Side-chain swaps in a minibinder against Burkholderia ubonensis acyl carrier protein

The binder covered a largely helical surface of the acyl carrier protein from Burkholderia ubonensis, where hydrophobic and small polar side chains lie beside a cluster of acidic ones. The starting design, a 94-residue minibinder, faced this surface with its third and fourth helices. Every structure and binding effect described here was predicted by computation, and none was measured.

Target sequence: MNAVTSSSTREQDAQAIFEWCAKYIGQILNLEPERIVQTDSLDVLGLDSATATSMVIELENRFGVDVPIAMVFAEPTLGDIAYRIAERMADAACERGAA

Starting binder sequence: PSLEEMGEEFLRIARTGDREAFEREFDEMLRLREELVEARDRARREGDEERARELDREARRVRRSILLALRAYAQSGGDKEDFDAFAAKLARAQ

Backbone model:
Amino acid sequence: MNAVTSSSTREQDAQAIFEWCAKYIGQILNLEPERIVQTDSLDVLGLDSATATSMVIELENRFGVDVPIAMVFAEPTLGDIAYRIAERMADAACERGAA
Amino acid sequence: PSLEEMGEEFLRIARTGDREAFEREFDEMLRLREELVEARDRARREGDEERARELDREARRVRRSILLALRAYAQSGGDKEDFDAFAAKLARAQ
């Protein structure tokens, strides 16, 4: 039952993931991370497919979860992407607790 | 061939930008990953946890090879629409 192990932890994870993405994208686009906001989309920011794939690879390495590449393109905003990854992190933590 | 050799060959194919060759290898690597995952799940049901962990590591390694090749394909001028179709196919297998 304990499906939501920590809602505040999930929000913290989502914020950390978003901030990481903003730094990553800012480095690529030569923009200050502060110019990148939760409601931005990868399409509007102009990230190409190779760059987005690189971001997925690094996200998986950094946060220890599988990140479906199609999900990254399907979500409307960076905030939504970050939230969905935080959900996957919470699910992985629940599996460890259930073991 | 080893998973390392298969991954290296997949990267080489991806870098050519040849859509048909890439698709064939992409589908083959996906099938391999699916077989490894099924074997892992079977080992878990049988209580062979060491075998299951080994198969899980192999499946993750194949997934990483697929992601690296997909990136290389995009970097080599692969069409966006084709890329999106491959990405969707990978996501369904996850």

Round 1 swapped L to W at position 70, in the binder's third helix, and predicted affinity was lower than for the starting design. The leucine had only grazed target I69. The tryptophan variant could not be placed reliably on the target, so its contacts offered no explanation, and it was dropped.

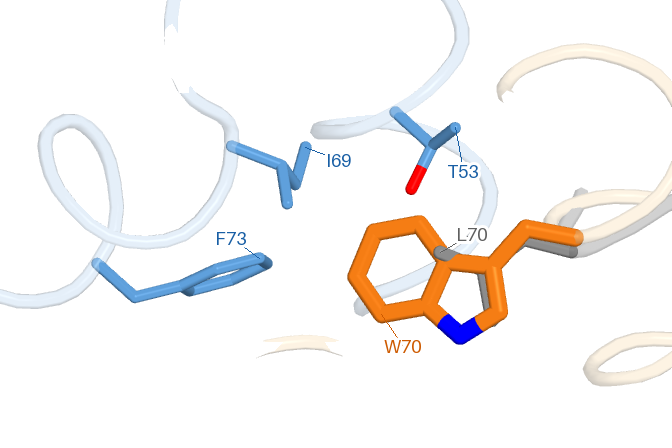
L to W at binder position 70 near target T53, I69 and F73, with the old side chain gray, the new one orange and target residues blue. Only one of the repeated predictions is pictured each time, with dashes for its possible hydrogen bonds; a bond that most other predictions lack is treated as absent in the text.

Round 2 swapped Q to E at position 94, the binder's C-terminal residue, and computed binding went up sharply. Whereas the glutamine had scarcely reached target D66 and I69, the glutamate lay against target P68 and hydrogen-bonded to the backbone of I69. A carboxylate is a good acceptor for backbone amides, so it may have anchored this end of the binder. Elsewhere, binder R64 and R71 gained salt bridges to target E60 and E58, respectively, and binder A91 met target A70. This design became the running best.

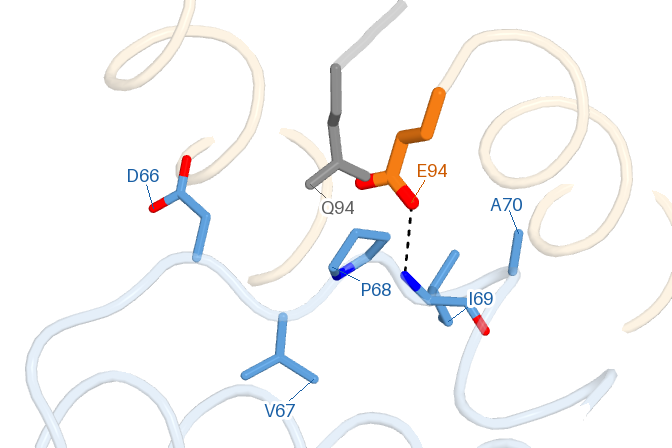
Q to E at binder position 94, with target residues D66 through A70.

In round 3, R to Q at position 64 in the third helix was expected to reduce affinity. The arginine had formed a salt bridge with target E60 and a hydrogen bond with N61, while glutamine made only a hydrogen bond to E60. Losing a positive charge beside this acidic patch was the likely cost, and the arginine stayed.

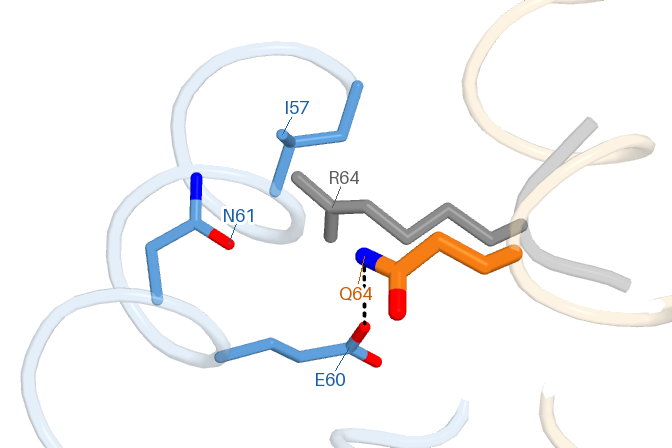
R to Q at binder position 64, with target I57, E60 and N61.

Round 4 combined R to Y at position 63, R to A at position 64 and A to L at position 91, giving what was expected to be a much weaker binder. Binder R63 had paired with target E60 and D66, binder R64 with E60, and binder A91 had rested on target A70. No dependable pose emerged for the variant, which was discarded. Removing both charges plausibly mattered, but the swaps could not be judged separately.

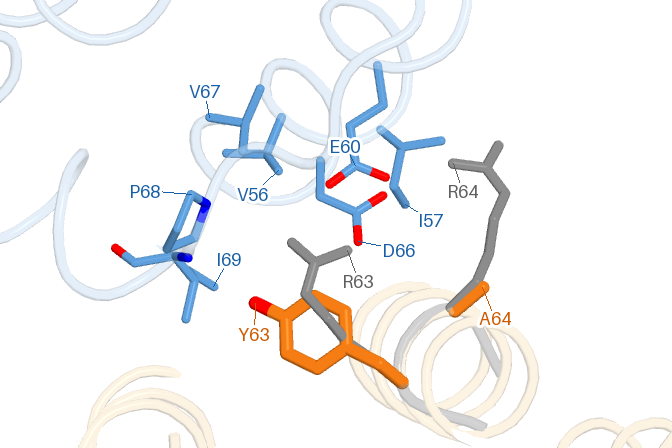
R to Y at binder position 63 and R to A at position 64, overlaid on the earlier design's pose near target E60, D66 and V67.

Round 5 swapped R to Y at position 63, A to W at position 87 and L to I at position 90. Predicted affinity was far lower than for the running best. The tyrosine touched target D66 and hydrogen-bonded to the backbone of V67 and I69, but could not replace the arginine's salt bridges. In the fourth helix, binder W87 reached target I69 and F73, and binder I90 preserved the contact with I69. The added hydrophobic contact may have been a poor trade for the charge, although no swap was isolated.

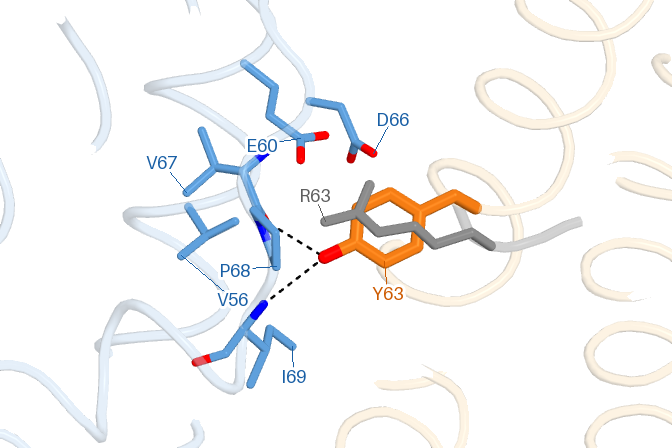
R to Y at binder position 63, with target E60, D66, V67 and I69.

Round 6 paired R to P at position 64 with D to E at position 84, and computed binding went down steeply. Binder R64 had engaged target E60 and N61, and binder D84 had hydrogen-bonded to target S49. The variant's placement was uncertain. Proline removes the charge and tends to disrupt a helix, making it a reasonable suspect, though the longer acid may also have contributed. Neither swap was kept.

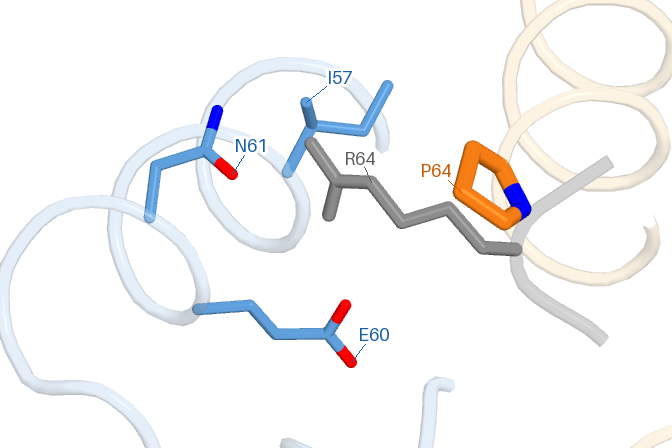
R to P at binder position 64, with target I57, E60 and N61.

In round 7, L to F at position 70 was expected to hurt greatly. The leucine had no persistent target contact in the running best, whereas phenylalanine leaned on target T53. That added contact did not explain the loss. Taken with the tryptophan result, it suggested that this position accommodated aromatic rings poorly, and leucine remained.

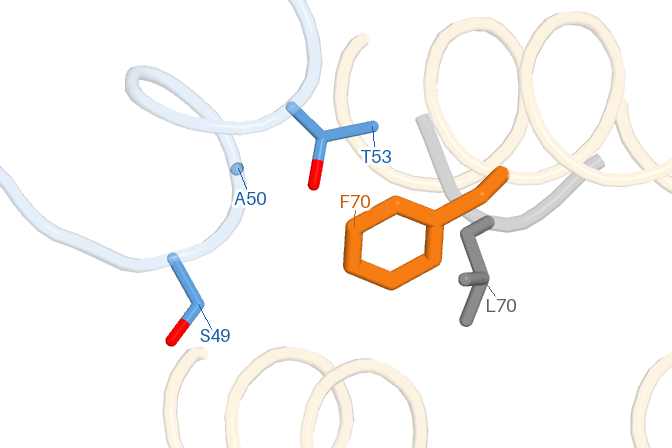
L to F at binder position 70, with target S49, A50 and T53.

Round 8 swapped F to N at position 83, A to M at position 87 and E to F at position 94, and predicted affinity was much lower. Binder N83 gave up the phenylalanine's contacts with target S49, A50 and T53, while binder M87 reached S49 and F73. Binder F94 touched target I69 but lacked the backbone hydrogen bond, and the salt bridges from binder R64 and R71 disappeared. New packing elsewhere apparently did not offset these losses, and the set was rejected.

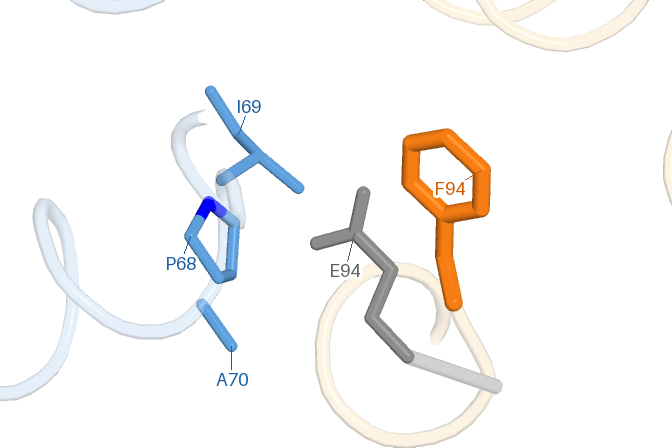
E to F at binder position 94, with target P68, I69 and A70.

Round 9 swapped E to K at position 94, which was expected to make a weaker binder. Lysine held neither target P68 nor the I69 backbone, consistent with a need for a hydrogen-bond acceptor there. The binder also shifted, and its R64 and R71 lost their salt bridges. Despite the acidic residues on this target, extra positive charge here brought no predicted benefit, and glutamate was retained.

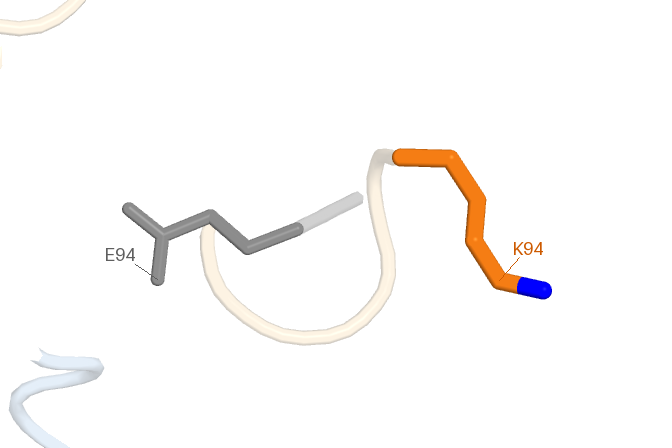
E to K at binder position 94, with the old binder overlaid on the new pose.

In round 10, R to L at position 63 together with L to H at position 68 was expected to reduce affinity severely. Binder R63 had bridged target E60 and D66, and binder L68 had sat against target I57. The rejected variant had no trustworthy pose. By inference, it put a nonpolar group beside acids and a polar one beside a hydrophobic residue, and either could have been costly.

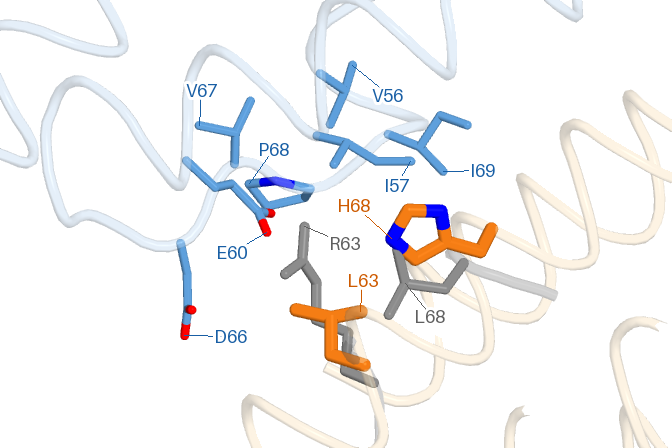
R to L at binder position 63 and L to H at position 68, with target I57, E60 and D66.

Round 11 swapped D to Q at position 84, and computed binding went down. The aspartate's hydrogen bond to target S49 vanished, and glutamine found no lasting partner. Binder R71 traded target I57 and E58 for contacts with A50, T53 and S54, while binder R64 lost its salt bridge. The short acid, which was kept, may therefore have helped set the binder's position.

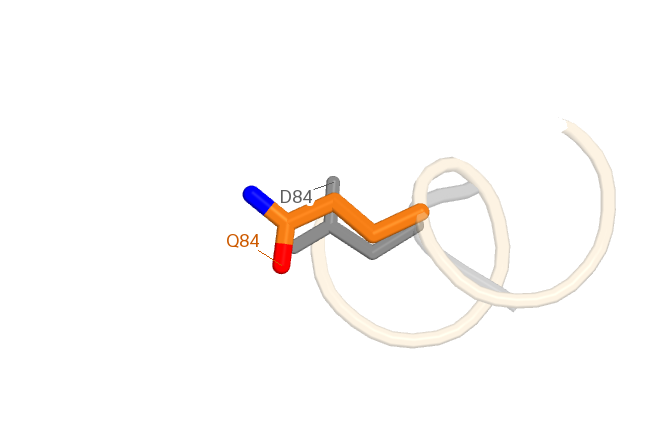
D to Q at binder position 84, with the old binder overlaid on the new pose.

Round 12 combined R to Y at position 60, R to Y at position 64 and L to I at position 67. Predicted affinity was far lower, and the running best stood. The arginines had paired with target D66 and E60, respectively, and the leucine had contacted target I57. The new arrangement could not be modelled with confidence, but neutral tyrosines cannot form those salt bridges, which offered one likely cause.

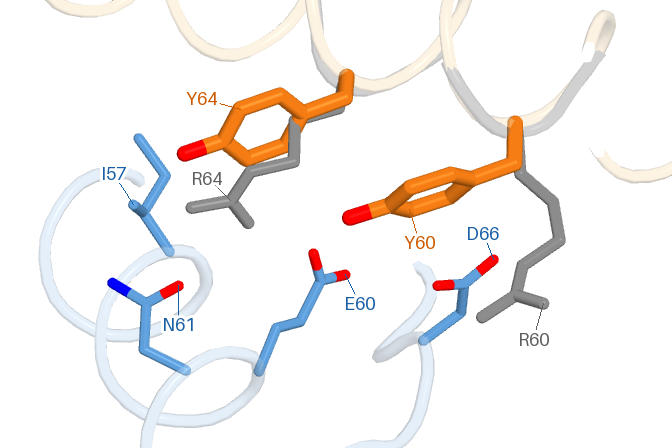
R to Y at binder positions 60 and 64, overlaid on the earlier design's pose near target I57, E60, N61 and D66.

In round 13, V to S at position 37 with F to M at position 83 was expected to enhance affinity. Binder position 37, in the second helix, made no sustained target contact before or after. Methionine kept the contacts with target S49 and A50 while releasing T53, and binder L67 gained target V56. The flexible side chain may have let the helices settle better, although neither swap was tested alone. Both entered the running best.

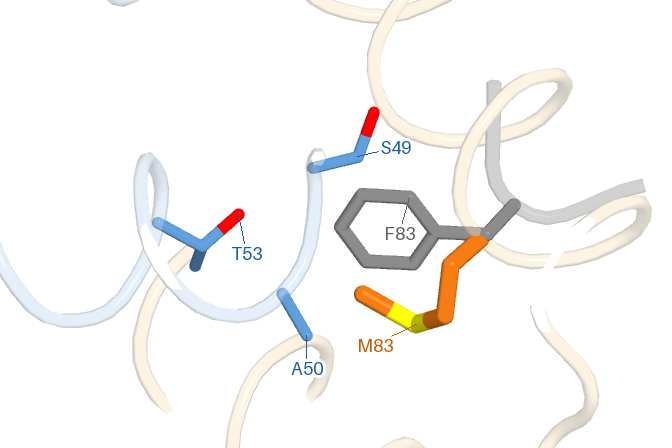
F to M at binder position 83, with target S49, A50 and T53.

Round 14 swapped E to D at position 81 in the fourth helix, and computed binding was essentially unchanged. Neither acid engaged the target consistently and the charge was conserved, which fitted a neutral result. The running best kept its glutamate.

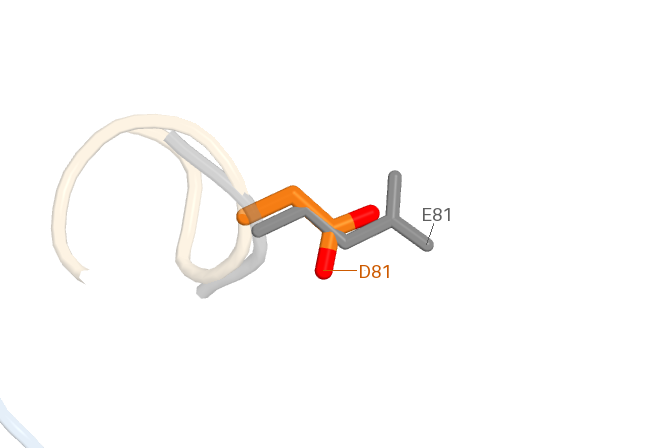
E to D at binder position 81.

Round 15 swapped R to F at position 33, A to G at position 72 and A to M at position 88, and the result was expected to be a stronger binder. None of the original residues had a stable target contact, and afterwards only binder M88 brushed target F73. The contacts thus left the gain largely unexplained. All three swaps were carried forward.

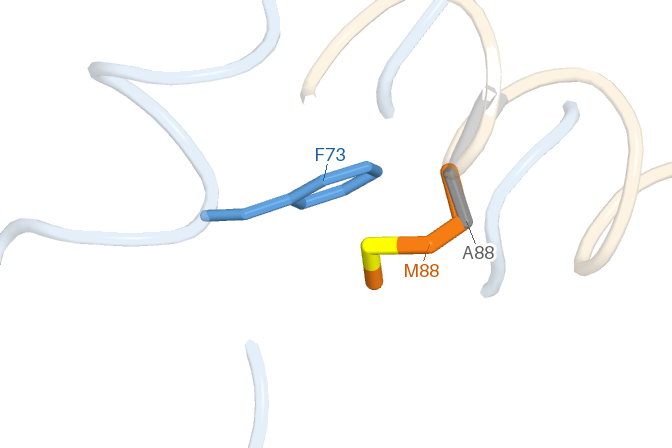
A to M at binder position 88, with target F73.

In round 16, M to L at position 83 with E to L at position 94 was expected to hurt badly. Binder M83 had rested on target A50, whereas leucine only skimmed S49 and A50. Binder L94 lost the glutamate's contacts with target P68 and I69 and its hydrogen bonds to the I69 and A70 backbone. That loss probably contributed, given the earlier results at position 94, and neither swap was adopted.

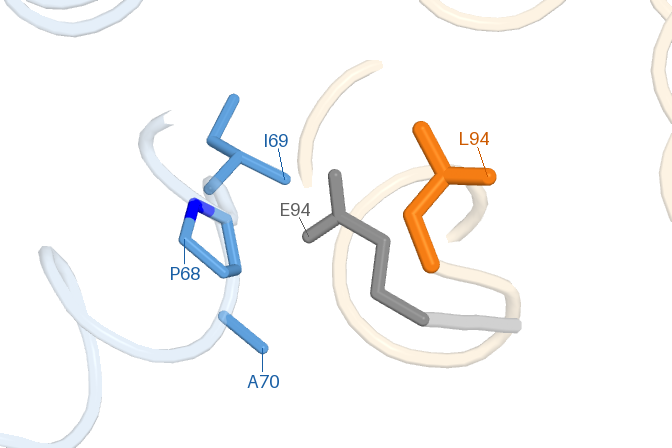
E to L at binder position 94, with target P68, I69 and A70.

The best design overall came from round 15, and its predicted affinity was far higher than that of the start. It carried the new binder residues F33, S37, G72, M83, M88 and E94.

Final binder sequence: PSLEEMGEEFLRIARTGDREAFEREFDEMLRLFEELSEARDRARREGDEERARELDREARRVRRSILLALRGYAQSGGDKEDMDAFAMKLARAE

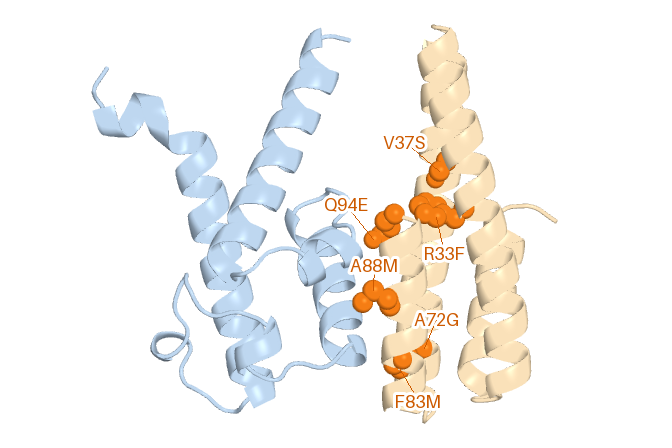
The final complex, with the target pale blue, the binder pale orange and side chains that differ from the start as orange spheres.

The predictions favored a binder with arginines at positions 60, 63, 64 and 71 facing target E58, E60 and D66, and with leucines at 67 and 68 covering the hydrophobic patch at target V56 and I57. On the fourth helix, nonpolar binder M83, A87, L90 and A91 met target A50, F73, I69 and A70, respectively. Two binder acids were favored, apparently as hydrogen-bond acceptors: D84 for target S49, and E94 for the backbone of target I69 and A70, the latter being the only gain traced to a single swap. The predictions argued against replacing those acids, against aromatic residues at binder position 70, and against removing the interface arginines, although only R64 was tested on its own.